Fitting an antibody to the charged surface of a CBS domain protein

An acidic protein surface is hard to grip, because its carboxylates are already well solvated and a binder must replace the water it displaces with well-placed polar partners. The site on this CBS domain containing protein from Halobacteria was rich in glutamate and aspartate, with an arginine-bearing helix and a few hydrophobic residues alongside. The binder was an antibody Fv, numbered sequentially along each chain. All structures and binding effects here were predicted by computation, and none were measured.

The target sequence was: MLIKEIMTEDFAAVERNETLDRAVRAMLRDDVNHVVVEEGETPSAIITRRKVLHACYQTDSPLSEIPVSGFDRGFEAMIEPNTTALLAVGRIQNSEVSCLPVVDEMEVLGILTKDDIIDNVSNITSDTLRRDDRRSEWTDA

The starting antibody was: VH: EVQLVESGGGLVQPGGSLRLSCAASGFTSGSGRSDWVRQAPGKGLEWVADVKEYKGKAIYNQRFKGRFTLSVDRSKNTLYLQMNSLRAEDTAVYYCARKRRHSERGRYWGQGTLVTVSS VL: DIQMTQSPSSLSASVGDRVTITCKASQDIKYYLAWYQQKPGKAPKLLIYSADELQTGVPSRFSGSGSGTDFTLTISSLQPEDFATYYCQQTTKLSATFGQGTKVEIK

Backbone model:
């Protein structure tokens, strides 16, 4: 299973010239822990829930006064779309990141989150339990 | 900057086929979602299908199930809509639209191509 | 599929009027709604995305509101160039369906 098959393509985003309250608004509206920073539709960084908390603690400022541009420091790590899910798990475990941008030929195609991995492990487990010898048919599956 | 050019429209008899093309410039290949939207004369907008350009996974309006196929040639940065078993009610202007998947921002529309289905 | 119902289907208004167009979804679409303007013979133009976000280059007299199933497009002071047909579109991951349109005519 390749990460291009499981990645989040419709990730939340915020413009570089906006303030952190807009990023938090996107997190809350989409129920996600991360928001991609863009400049004119070019992704350049990821703001995580943890980075928001750190900024609030360090600056003691309202979210509306903290510029998104302060988080635009590039991607700490990235992964290629043809990487296997197993290798991707290792990258996430070793790097203390909650998600990875999926990049091909300098274009961000999506992001890989821990939830993407968990959701697909559950699907694999469900499909295994549906094999012929264990089929107790839930007909709407 | 970003330009979308539809082509392949024209007059076709009922039961015939057409392939519409949407060539894009100013996009890098393999990003975003693309869709086709049609508008019959004097009528509203009707979504036809969309595709995740990198995965090639298409989702269709159920009204066109089995008759229309959407595909992407990433090397040519071009979208295709193959229309088979055409009917008079398929007469419309067909627009392509392309966007990055994560938002509606930056959605770009072509000028449309007219498809006329009549005997 | 999610059905999108606009009202009114048409309206007449004078320059300077406040115009309100509504759109109702058949199920909860949160804020995944866009508004388009279309003039005769032209491709649709995006006005509002994510229910209330103004697209770059769109005049501030346009605004969107609502969430869940009920949404509103407001033109605070109608201008001669606003004579057009307006469409809402749900933009969830499932499909992308349009409302039937609202034609705004100037008296």

Each variant was built on, and compared with, the best design so far, called the template. Antibody residues are marked heavy or light, and their unmarked partners belong to the target.

The first variant swapped K to V at heavy position 55 and K to Y at light position 93. Heavy K55, in CDR-H2, had rested against E5 and formed a salt bridge with E9, while light K93, in CDR-L3, had paired with D10. Predicted affinity decreased, and the template stayed. The complex could not be modelled reliably, but removing positive charges beside carboxylates was a plausible cause.

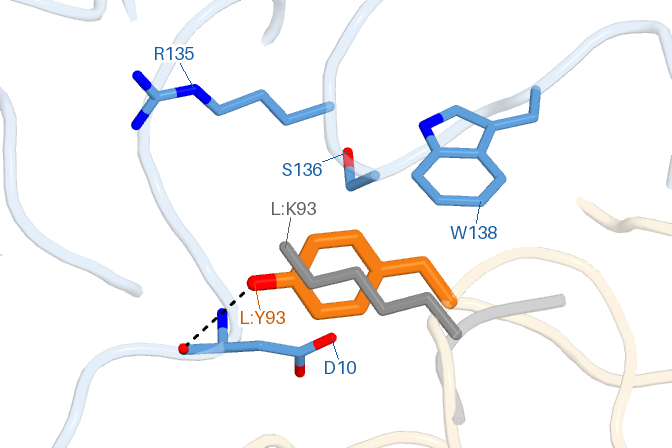
K to Y at light position 93 is shown near target D10, R135 and W138, with the old side chain gray, the new one orange and the target blue, as in all close-ups. Dashes in these pictures mark polar contacts in a single prediction; some don't hold up in repeat predictions, and the text doesn't count them.

Next came K to R at heavy position 52, R to N at heavy position 105 and D to W at light position 52. Heavy K52 had made a salt bridge with E9, heavy R105 with E15, and light D52 with R25 and R29. This variant was expected to be a much weaker binder and was dropped. Its placement was uncertain, though the asparagine and tryptophan both gave up charges that had complemented the target.

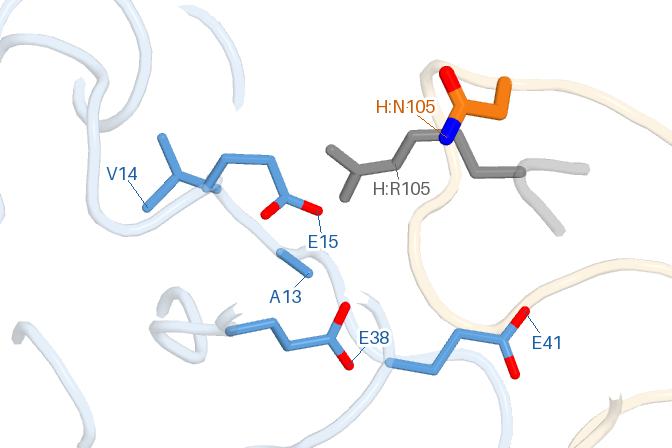
R to N at heavy position 105 is shown with target A13, V14 and E15.

Another variant combined G to R at heavy position 30 with Y to F at light position 31. The glycine, in CDR-H1, had only grazed L109; the tyrosine, in CDR-L1, had leaned on R29 and hydrogen-bonded to D30. Predicted affinity increased, making this the template. Heavy R30 formed salt bridges with D104 and E107, and light F31 stayed against R29 without the hydrogen bond. Reaching more carboxylates may have outweighed the losses, which included the bridge from heavy R105 to E15.

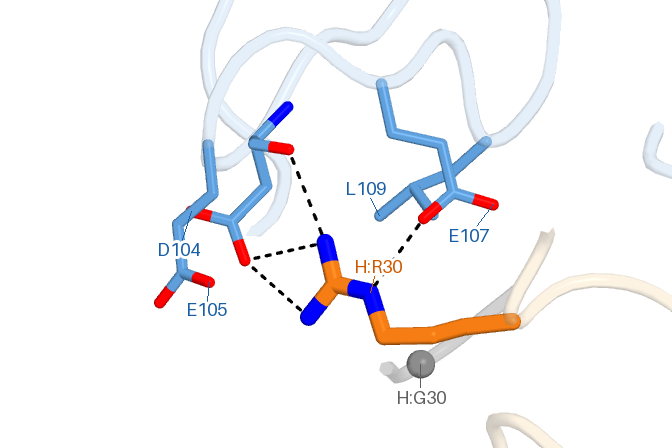
G to R at heavy position 30 is shown with target D104, E107 and L109.

The swaps H to V at heavy position 102 and F to Y at light position 31 followed. The histidine, in CDR-H3, had touched D10 and A13, and the phenylalanine R29. Predicted affinity was essentially unchanged, so neither was kept. The valine still touched D10 and the tyrosine R29. Unless the effects cancelled, the ring's hydroxyl mattered little, hinting that heavy R30 had driven the preceding gain.

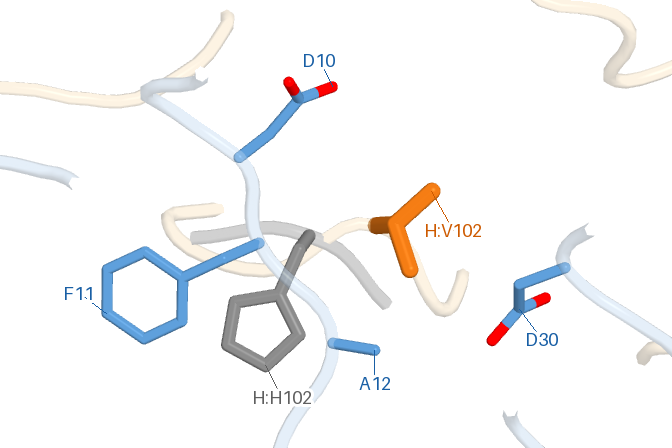
H to V at heavy position 102 is shown near target D10, F11 and A12, with the old binder laid onto the new pose.

A broader variant swapped R to Y at heavy positions 101 and 105, F to K at light position 31 and E to A at light position 53. Heavy R101 had paired with E38 and touched E41 and P43, and heavy R105 now paired with E18. Light F31 had lain against R29, and light E53 had bridged R22 and R25. The result was expected to be a weaker binder and was set aside. No dependable structure emerged, but losing an acid and adding a lysine beside the target's arginines could have been repulsive.

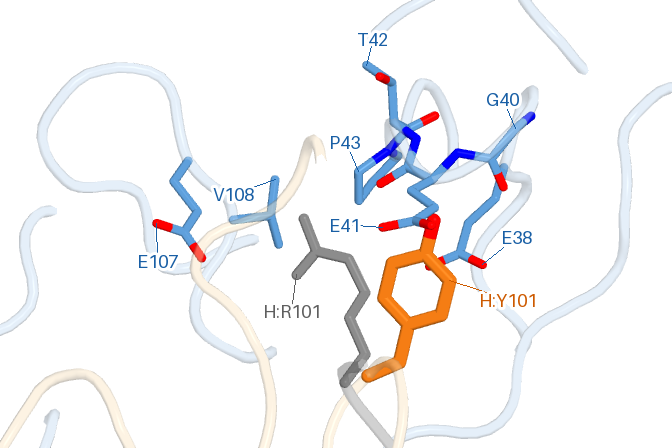
R to Y at heavy position 101 is shown near target E38, E41 and P43, with the variant laid onto the earlier pose.

Then came Y to H at heavy position 54 and R to K at heavy positions 100 and 101. The tyrosine had nestled against K4 and L109, while the arginines had paired with E41 and E38, respectively. Predicted affinity decreased sharply, leaving the template in place and the variant's contacts unresolved. Lysine preserves charge but lacks arginine's broad array of hydrogen-bond donors, and histidine offers less nonpolar surface than tyrosine; either could have mattered.

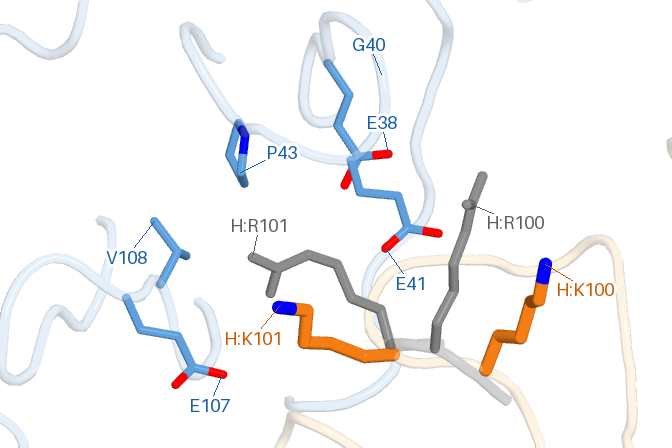
R to K at heavy positions 100 and 101 is shown with target E38, E41 and P43.

The next swaps were all in the heavy chain: G to R at position 32, K to H at position 55, R to Y at position 101 and H to V at position 102. Heavy G32 had lacked a consistent partner, heavy K55 had bridged to E9, heavy R101 had engaged E38, E41 and P43, and heavy H102 had touched D10 and A13. Expected to be a stronger binder, this variant became the template. Heavy R32 lay against F11, heavy H55 against K4 and heavy V102 against D10, while heavy Y101 covered A13 and hydrogen-bonded to E38. Heavy S29 and heavy R98 picked up E41, although heavy R30 let go of D104. Added packing may have helped, but no single swap could be credited. Tyrosine at heavy position 101 was evidently acceptable in this company.

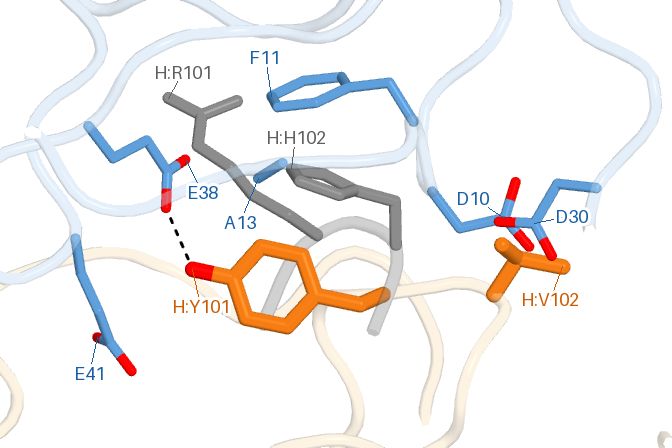
R to Y at heavy position 101 and H to V at heavy position 102 are shown with target D10, A13 and E38, with the old binder laid onto the new pose.

That template received R to Y at heavy position 100, R to P at heavy position 105 and F to W at light position 31. Heavy R100 had bridged E38 and E41, heavy R105 had bonded to E15 and the A13 backbone, and light F31 had met R29. A large decrease in predicted affinity ruled the variant out. Without a trustworthy structure the cause remained open, though salt bridges were forfeited and proline could have distorted CDR-H3.

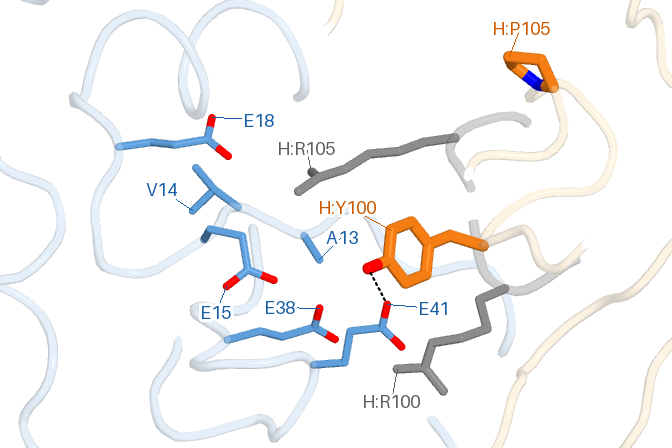
R to Y at heavy position 100 and R to P at heavy position 105 are shown with target E15, E38 and E41.

Another pairing was T to A at heavy position 28 and Y to S at heavy position 54. The threonine had merely brushed G40 and E41, whereas the tyrosine had sat against K4, P81 and L109. The variant was expected to be a far weaker binder and was discarded. Its position on the target was unclear, but the lost ring seemed the likelier cause, since serine could hardly cover that patch.

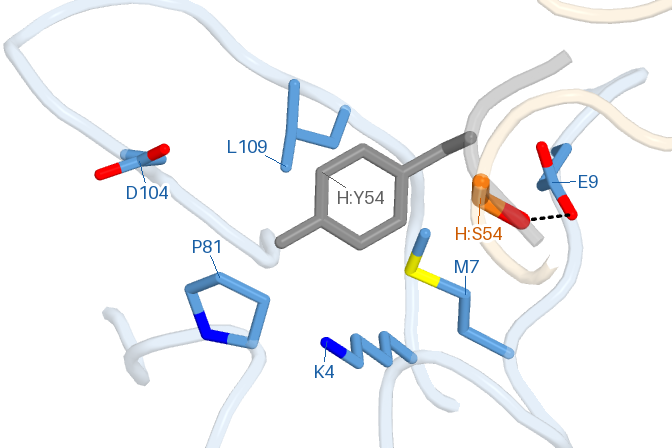
Y to S at heavy position 54 is shown with target K4, P81 and L109.

Y to V at heavy position 54 was then tried with Y to F at heavy position 101. The former tyrosine had contacted K4, P81 and L109; the latter had covered A13 and hydrogen-bonded to E38. Predicted affinity decreased steeply, and the template stood. The valine touched M7 and L109 but missed K4 and P81. The phenylalanine met E38 without a hydrogen bond, and heavy R98 lost E41. Shorter reach, the missing hydroxyl or both could explain the decline.

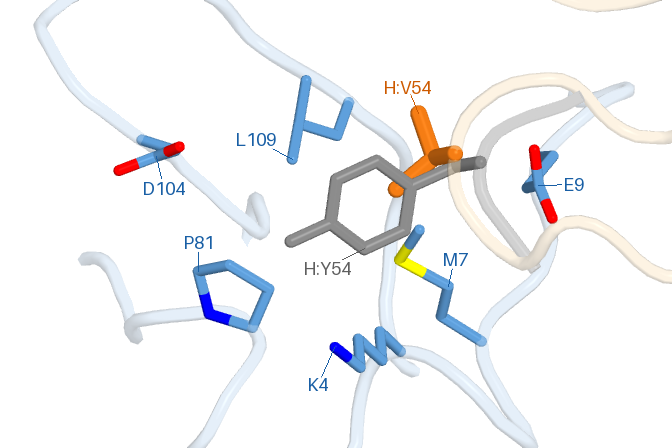
Y to V at heavy position 54 is shown with target K4, M7, P81 and L109.

The following variant carried Y to R at heavy position 54 and S to F at light position 50. The tyrosine had occupied the same patch, and the serine's backbone had hydrogen-bonded to R29. This was expected to be a much weaker binder, so it was not kept. No reliable arrangement was found; arginine may have suited the surroundings of K4 and L109 poorly, or phenylalanine may have crowded R29.

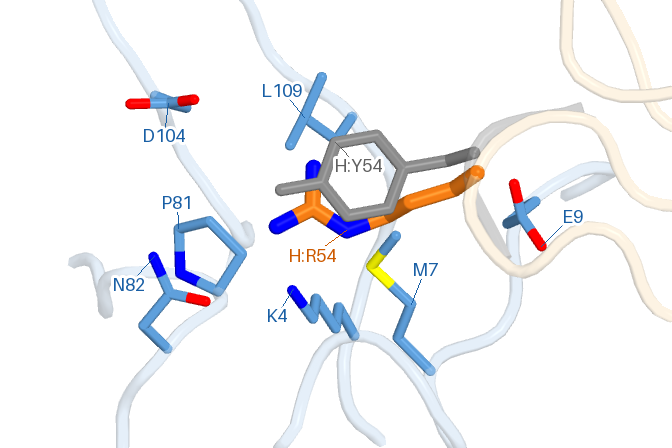
Y to R at heavy position 54 is shown near target K4, P81 and L109, with the variant laid onto the earlier pose.

Next were V to R at heavy position 102 and Y to R at light position 32. The valine had rested on D10, and the tyrosine had skimmed D30. Predicted affinity increased greatly, and both swaps entered the template. Heavy R102 made backbone-to-backbone hydrogen bonds with D10 and F11, bonded to the D30 backbone and lay against V32. Light R32 only grazed R29 and D30. Elsewhere, heavy T28 bonded to E41 and heavy R32 to the L109 backbone, while heavy R98 and heavy R105 lost salt bridges. Closer seating of the loops or extra positive charge may have been responsible.

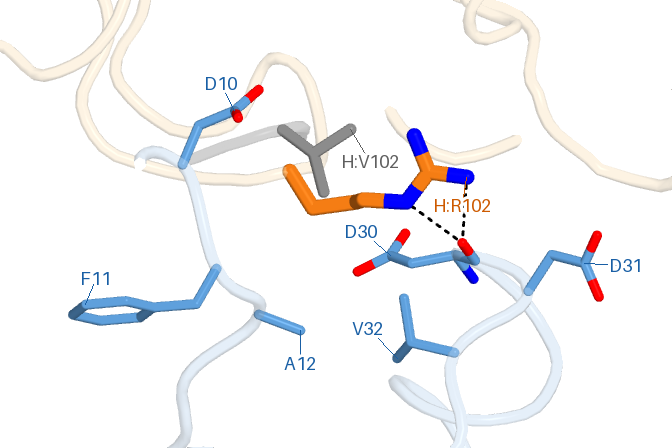
V to R at heavy position 102 is shown with target D10, F11, D30 and V32.

A further variant swapped Y to N at heavy position 54, K to F at heavy position 99, R to M at heavy position 105 and F to W at light position 31. Heavy Y54 had contacted K4, M7, E9 and L109, and light F31 had touched R29. Heavy K99 and heavy R105 had only brushed D10 and A13, respectively. Predicted affinity decreased markedly, and the template was retained. The antibody shifted, with the asparagine bonding to E9 but leaving the nonpolar patch. The tryptophan still met R29, while the new phenylalanine and methionine found no lasting partners. Lost ring packing and reduced positive charge were both plausible causes.

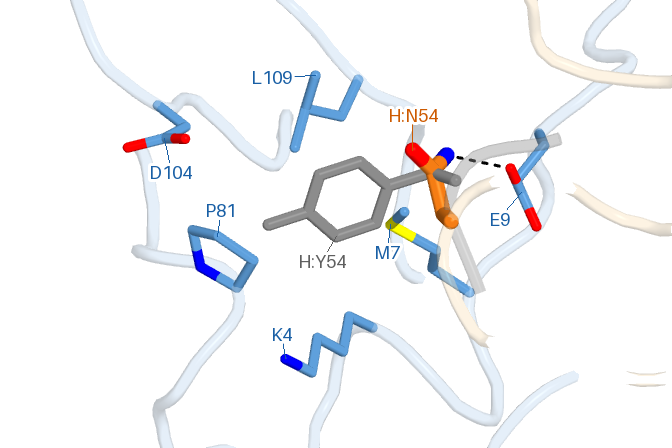
Y to N at heavy position 54 is shown with target K4, M7, E9 and L109.

The heavy chain then received E to M at position 53, H to K at position 55 and R to V at position 102. The glutamate had grazed E9, the histidine had touched E5 and bonded through its backbone to E9, and the arginine had engaged D10, F11, D30 and V32. The variant was expected to be a stronger binder and became the template. Heavy K55 formed a salt bridge with E9 and bonded to the M7 backbone, while heavy M53 scarcely touched E9. Heavy V102 kept the backbone bonds to D10 and F11 and packed against F11, A12 and D30, so those bonds did not require arginine. Heavy K52 paired with D10, and heavy R98 regained E41. Removing an acid and restoring a lysine near E9 probably improved the charge match.

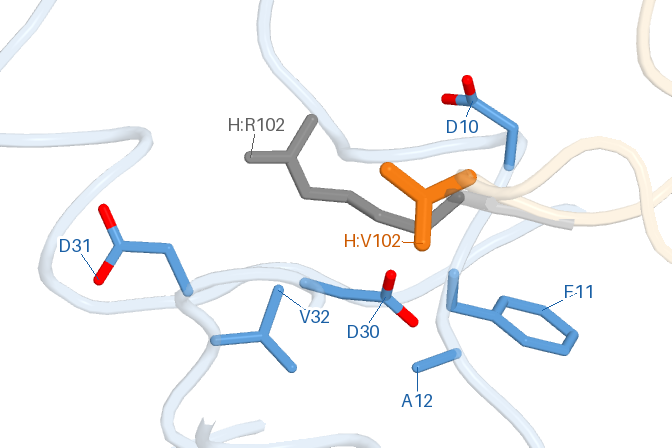
R to V at heavy position 102 is shown with target D10, F11, A12 and D30.

That design was the best overall, expected to be a much stronger binder than the start, with a confidently modelled interface. Its sequence was: VH: EVQLVESGGGLVQPGGSLRLSCAASGFTSRSRRSDWVRQAPGKGLEWVADVKMYKGKAIYNQRFKGRFTLSVDRSKNTLYLQMNSLRAEDTAVYYCARKRYVSERGRYWGQGTLVTVSS VL: DIQMTQSPSSLSASVGDRVTITCKASQDIKFRLAWYQQKPGKAPKLLIYSADELQTGVPSRFSGSGSGTDFTLTISSLQPEDFATYYCQQTTKLSATFGQGTKVEIK

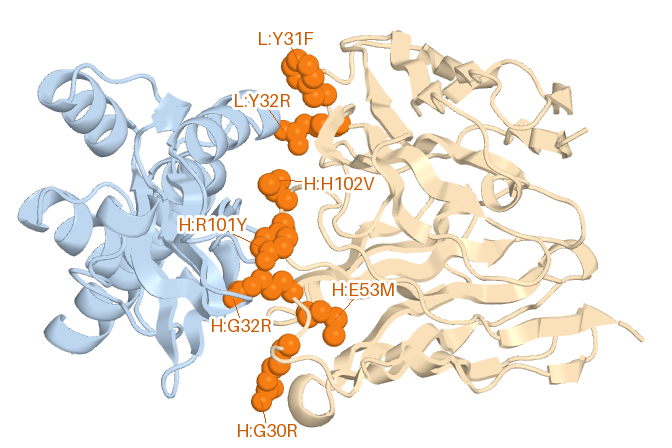
The whole final complex is shown with the target pale blue, the binder pale orange and side chains that differ from the start as orange spheres.

The predictions favored matching charge patch by patch. On the heavy chain, that meant arginines at positions 30 and 74 for E107, at 98 and 100 for the E38 and E41 region, and at 105 for E15, with R33, K52 and K55 facing D10 and E9. On the light chain, K30 paired with D31, while acidic D52 and E53 met the target's R22, R25 and R29.

Among these charges, the predictions favored tyrosine at heavy position 54 over K4, M7 and L109, tyrosine at heavy position 101 beside E38, and phenylalanine or tyrosine at light position 31 against R29. Heavy R32 contributed packing on F11 and bonds to the target backbone, and heavy position 102 made backbone bonds with either valine or arginine. The changes to avoid were stripping the light chain's acids and replacing heavy Y54, R100 or R105. Every variant that did so had lower predicted affinity, although each carried other swaps too.